Side-chain swaps in a minibinder against a DUF1289 domain-containing protein

An arginine, long and positively charged, stood at one edge of the binding site on this DUF1289 domain-containing protein from Comamonadaceae. It belonged to a helical stretch that also presented leucine, isoleucine and alanine side chains, and neighbouring loops completed the site. All structures and outcomes described here came from calculations on the modelled interface, with no experimental measurement.

Target sequence: MNAVRGEGAAVPDAPASIRDDADFDPMAARAVAARAVEVGDSESVPSPCTSVCRIHEGSGLCRGCFRTLAEIAQWSRMDDPGKRRVWACIARRIEEATAP

Starting binder, 77 residues: SFMYRMVMRLVEKDPENAPEDLYNIASDFPHDEKMVRAVLEVARMLASQGDKKAKRYLRKIKRVVRKNLPDSDIDLQ

In the starting model, M6, I25, F29 and M35 of the binder lay against a nonpolar patch around target I55 and L69. Binder D14 and D21 formed salt bridges with target R77, and F2 and M3 rested on target E57. At each step a script made swaps in the binder, and the variant was compared with the template, meaning the best design up to that point.

Step 1. F2M, M3Y and D21I together sent computed binding sharply down. In the template, the two first-helix residues had packed on target E57, while D21 in the second helix had touched target A73 and paired with R77. The variant could not be placed reliably on the target. Isoleucine cannot form a salt bridge, which may have mattered, but the effects of the swaps could not be separated.

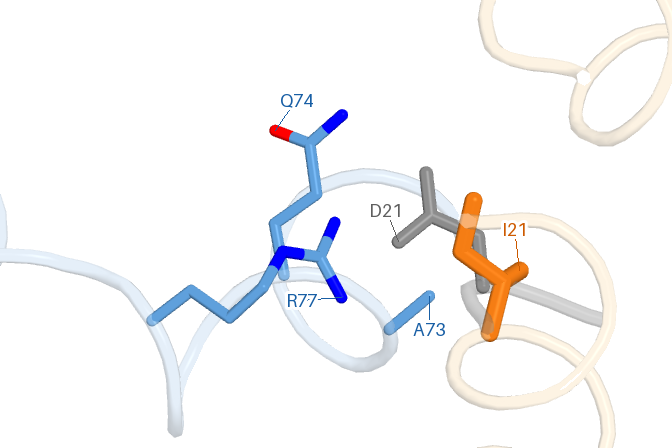
D21I beside target A73, Q74 and R77, with the old side chain in gray, the new one in orange and target residues in blue. The close-ups each come from a single predicted structure, whose polar contacts are dashed; the text follows the consensus of the predictions, so the two can differ.

Step 2. With N17D, I25H and F29K, the design ranked far lower, and its binding position was uncertain. Binder N17 had rested on target R77, I25 on target L69 and A73, and the loop residue F29 across target C53, R54, I55, L69 and I72. Histidine and lysine brought polar groups to this largely nonpolar surface, where shedding their bound water would probably have been costly.

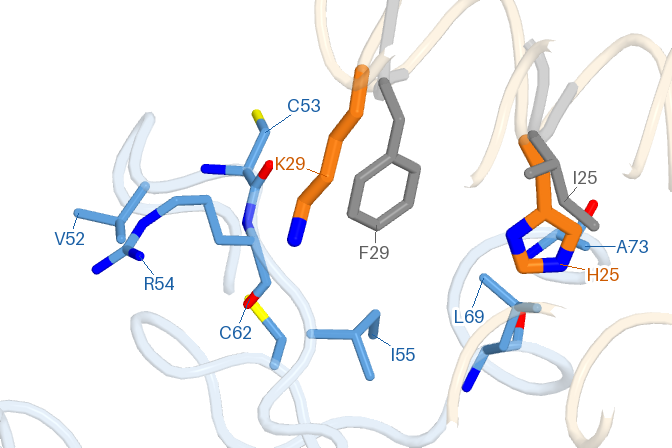
F29K and I25H, overlaid on the template pose, near target C53, R54, I55, L69 and A73.

Step 3. D21S, N24D and P30K raised computed binding, and the variant became the template. Binder S21 still packed on target A73 and replaced the salt bridge to R77 with a hydrogen bond. D24 also stayed against target A73, but hydrogen-bonded to S76 where the asparagine had bonded to the A73 backbone. Binder D28 gained a salt bridge with target R67, while loop position 30 had no lasting contact before or after. The rearranged polar contacts were a plausible source of the gain.

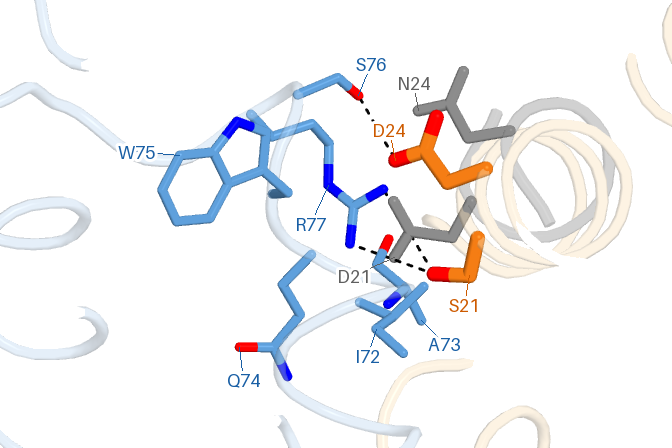
N24D and D21S alongside the target segment from I72 to R77.

Step 4. After E20Y and S21I, computed binding fell steeply, and no dependable pose emerged. Binder E20 had only grazed target R77, whereas S21 had hydrogen-bonded to it and sat against A73. Isoleucine lacks the hydroxyl and branches close to the backbone, so it may have crowded this spot, although the tyrosine could also have contributed.

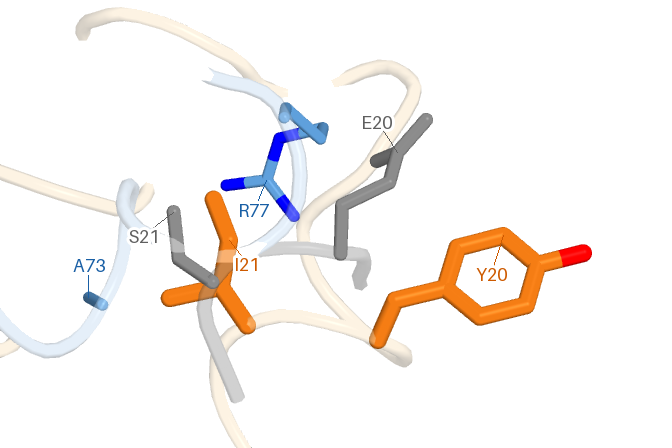
S21I and E20Y next to target A73 and R77.

Step 5. The variant carrying Y23L and L58F ranked higher and was adopted as the template. Neither position, in the binder's second and fourth helices respectively, made sustained contact with the target in either form. Interface contacts therefore did not explain the result, though a change in the binder's own packing was possible.

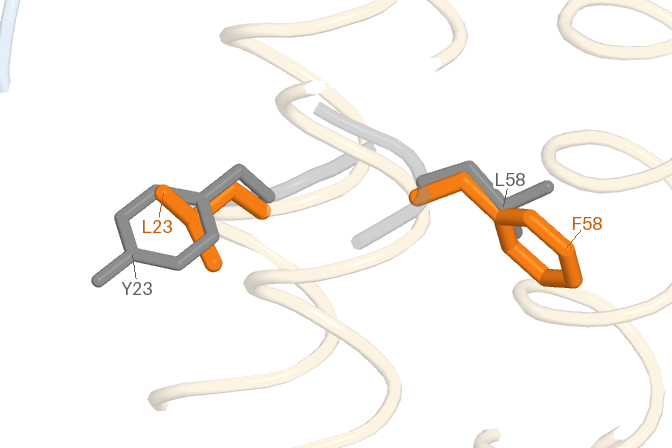
Y23L and L58F, with no target residue near enough to be drawn.

Step 6. F2A, D24Y and D32W lowered computed binding by a wide margin. Alanine at position 2 scarcely reached target E57. Binder Y24 kept a hydrogen bond to target S76 but lacked the aspartate's bond to that residue's backbone and its packing on A73. W32 extended a loop contact from target R54 to I55, and binder E20 and K34 gained salt bridges with target R77 and E57. However, binder L10, S21 and D28 lost their packing on target A70, A73 and C49, respectively. The new contacts apparently did not make up for the looser fit.

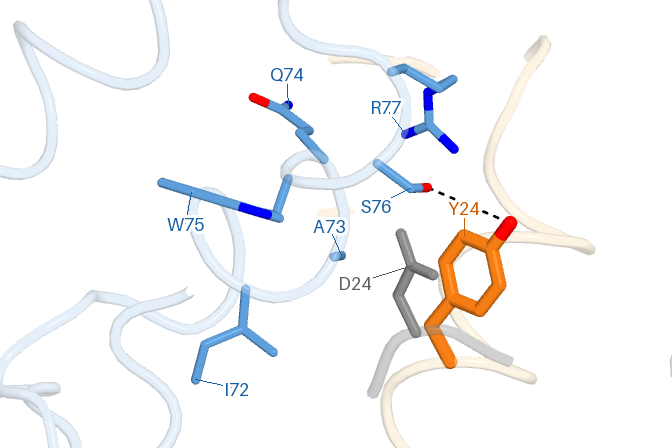
D24Y facing target A73, S76 and their neighbours.

Step 7. E20A, I25A and D28N gave a design that ranked lower. The alanines hardly reached their former target partners, R77 for position 20 and L69 and A73 for position 25. Binder N28 stayed on target I72 but lost the packing on C49 and, being neutral, the salt bridge with R67. Binder D24 took over from D14 in pairing with target R77, and L10 gained contact with target A73 as S21 lost it. Reduced nonpolar contact and the missing charge at position 28 were both plausible causes.

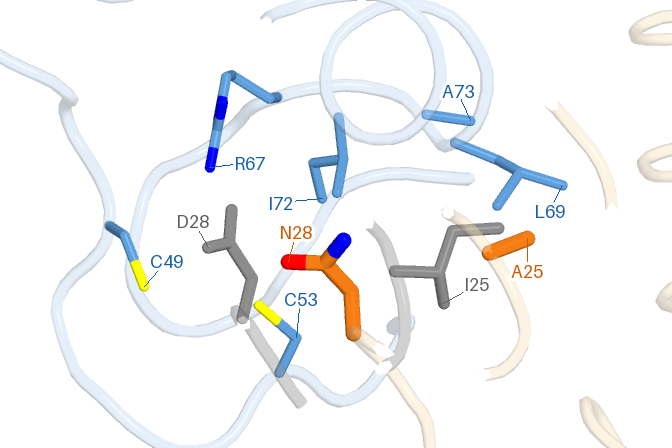
D28N and I25A near target C49, R67, L69, I72 and A73.

Step 8. Under L10K, D14Q and N17D, computed binding dropped a long way, and the model settled on no reliable pose. Binder L10 had packed on target L69 and A70, while the loop residues D14 and N17 had met target R77 through a salt bridge and packing. Removing the acid at position 14 and adding a positive charge at position 10 may have suited this arginine-bearing surface poorly, even with a new acid at position 17.

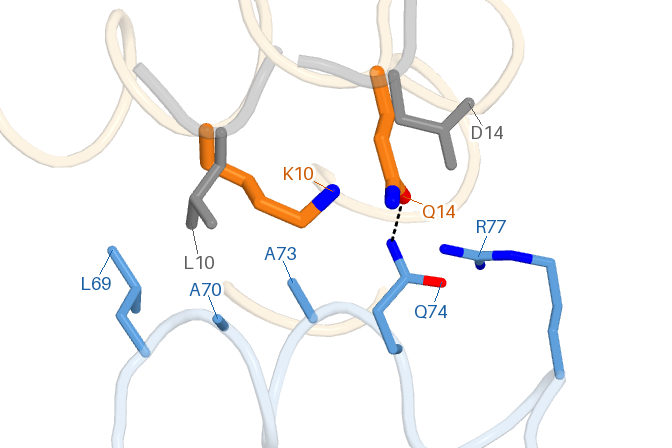
L10K and D14Q beside target L69, A70, A73 and R77.

Step 9. L10E and L69M, both in the binder, moved computed binding up and were carried forward. Binder E10 preserved the leucine's packing on target L69 and A70 and also reached A73. It formed no salt bridge, so any direct benefit may have come from its methylene groups lying along the target helix. Binder position 69, in a loop, made no steady contact as either residue, but an indirect contribution could not be excluded.

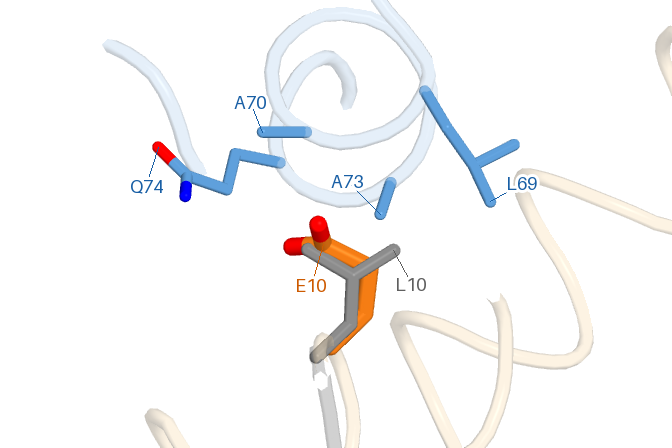
L10E against target L69, A70, A73 and Q74.

Step 10. D24E and I25L, two conservative swaps, left the design ranked far lower. Binder E24, longer by a methylene group, still touched target A73 but no longer hydrogen-bonded to S76. L25 added target I72 to its contacts with L69 and A73. Meanwhile, binder E10 came away from target A73, and E20 from target R77. Exact side-chain length and shape seemed to matter along this face of the second helix.

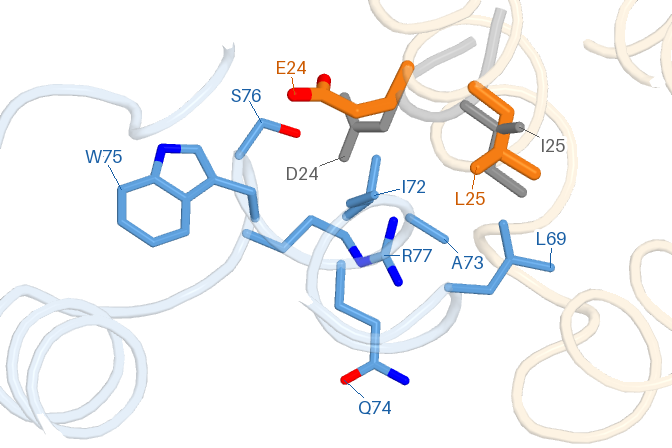
D24E and I25L opposite target L69, I72, A73 and S76.

Step 11. The pair N17S and I25R brought a large fall in computed binding, with no trustworthy placement of the binder. N17 had packed on target R77, and I25 on target L69 and A73. A long, charged arginine was probably hard to accommodate at the nonpolar contact, in keeping with the histidine variant of step 2, though neither swap was tested alone.

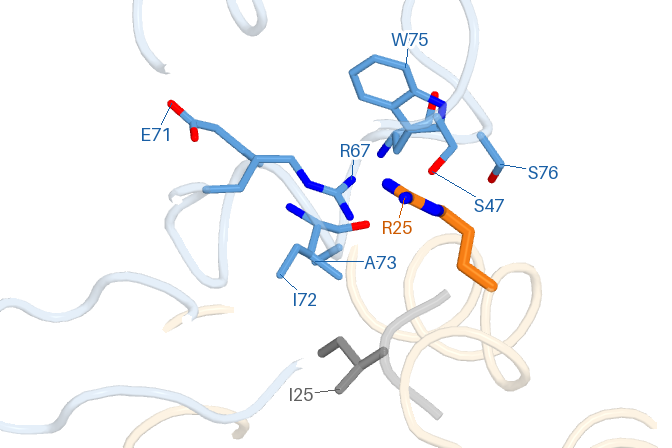
I25R, overlaid on the template pose, near target R67, E71, I72, A73 and S76.

Step 12. With M3Y and S21I, the design ranked far below the template. Position 3 was marginal in both forms, the methionine brushing target I55 and E57 and the tyrosine only E57. Binder S21 had packed on target A73 and hydrogen-bonded to both its backbone and R77, whereas I21 made only glancing contact with either residue. Binder E20 and D24 also lost their packing on target R77 and A73, suggesting that the bulkier side chain held the helices apart.

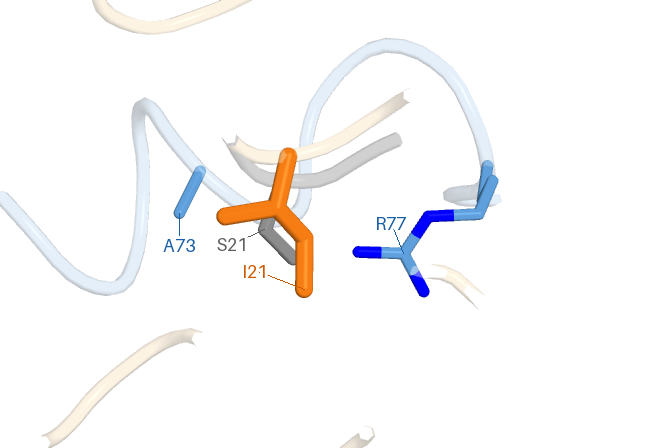
S21I opposite target A73 and R77.

Step 13. E20Y combined with S21L drove computed binding far down. Binder Y20 only skimmed target R77, and L21 packed on target A73 without the serine's hydrogen bonds. Binder D24 lost its packing on target A73 and its bond to the S76 backbone. New backbone hydrogen bonds, from binder D28 and H31 to target C53 and R54, did not compensate. Like isoleucine, leucine appeared too large and nonpolar for position 21.

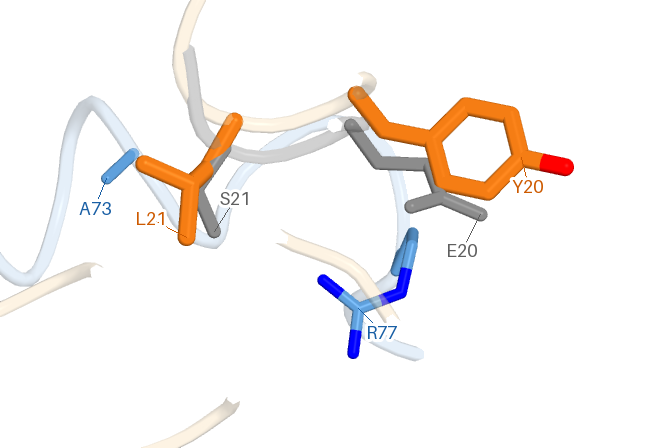
S21L and E20Y near target A73 and R77.

Step 14. N17E, E20Y and F29L left computed binding about level, and the template was retained. Binder E17 formed a salt bridge with target R77 as D14 lost its own, and Y20 packed on that arginine. L29 kept the phenylalanine's contacts except for target L69. Binder M3 settled onto target I55 and E57, and D32 bonded to the target I55 backbone, while binder E10 lost its packing on target A73 and S21 its bond to that backbone. Gains and losses may have cancelled. The tolerance of Y20 here pointed to position 21 as the likelier problem in steps 4 and 13.

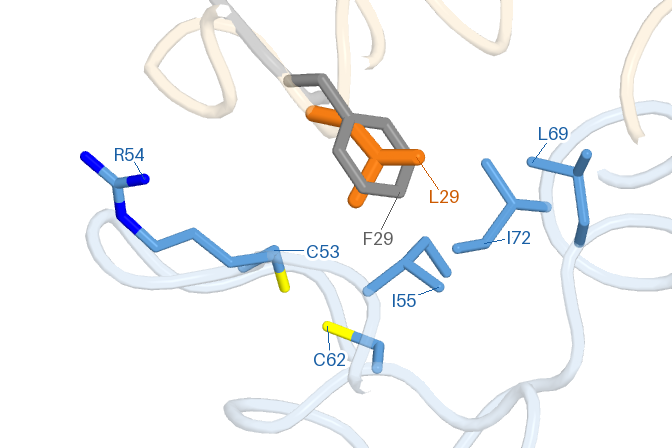
F29L among target C53, R54, I55, L69 and I72.

Step 15. For V7M, S21G and F29D, the ranking was much lower and the pose unresolved. Binder V7 had been barely within reach of target L69. Glycine removed the serine hydroxyl that bonded to target A73 and R77, and may have destabilized the binder's helix. Aspartate replaced the broad aromatic contact around target I55, L69 and I72 with a small charged group, probably a poor match for that surface.

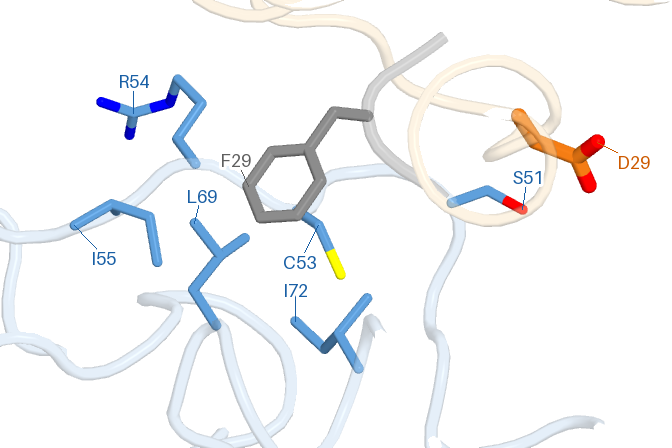
F29D, overlaid on the template pose, near target C53, R54, I55, L69 and I72.

Step 16. D24Y with F29L took computed binding down. Binder Y24 merely packed on target S76, giving up the aspartate's hydrogen bonds and its contact with A73, and L29 again missed target L69. Binder M3, E20 and D32 gained contacts with target E57, R77 and I55, respectively, while E10 lost target A73. Because F29L had been tolerated in step 14, the tyrosine was the more likely cause.

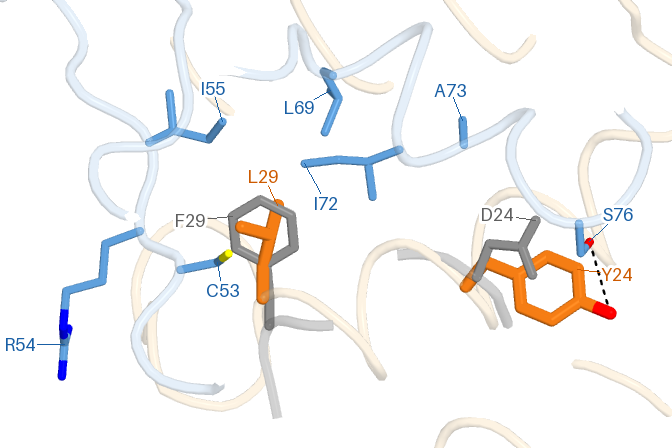
F29L and D24Y with target I55, L69, I72, A73 and S76.

The best design overall was the template from step 9, which carried L10E, D21S, Y23L, N24D, P30K, L58F and L69M. It ranked far higher than the starting binder, and its interface was predicted with confidence.

Final binder sequence: SFMYRMVMREVEKDPENAPESLLDIASDFKHDEKMVRAVLEVARMLASQGDKKAKRYFRKIKRVVRKNMPDSDIDLQ

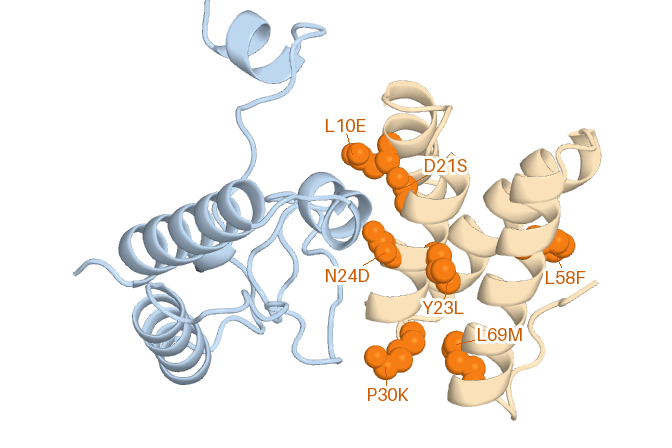
The whole final complex, with the target in pale blue, the binder in pale orange and side chains that differ from the start as orange spheres.

The predictions favored a nonpolar centre bordered by short polar side chains, although swaps were always made in groups and single-position preferences remained inferences. Binder F29 and I25, supported by M6 and M35, covered the target patch around I55, L69 and I72. Leucine was tolerated at position 29 in one combination, but every variant with a polar or charged residue at 25 or 29 ranked far lower.

Along the target helix, the models favored a small serine at binder position 21 for target A73 and R77, an aspartate at 24 for target S76, and a glutamate at 10 lying over target L69, A70 and A73. Binder acids at 14 and 28 paired with target R77 and R67. The changes to avoid, by these predictions, were bulky nonpolar residues at 21, longer or aromatic side chains at 24, and any that brought charge into the nonpolar centre.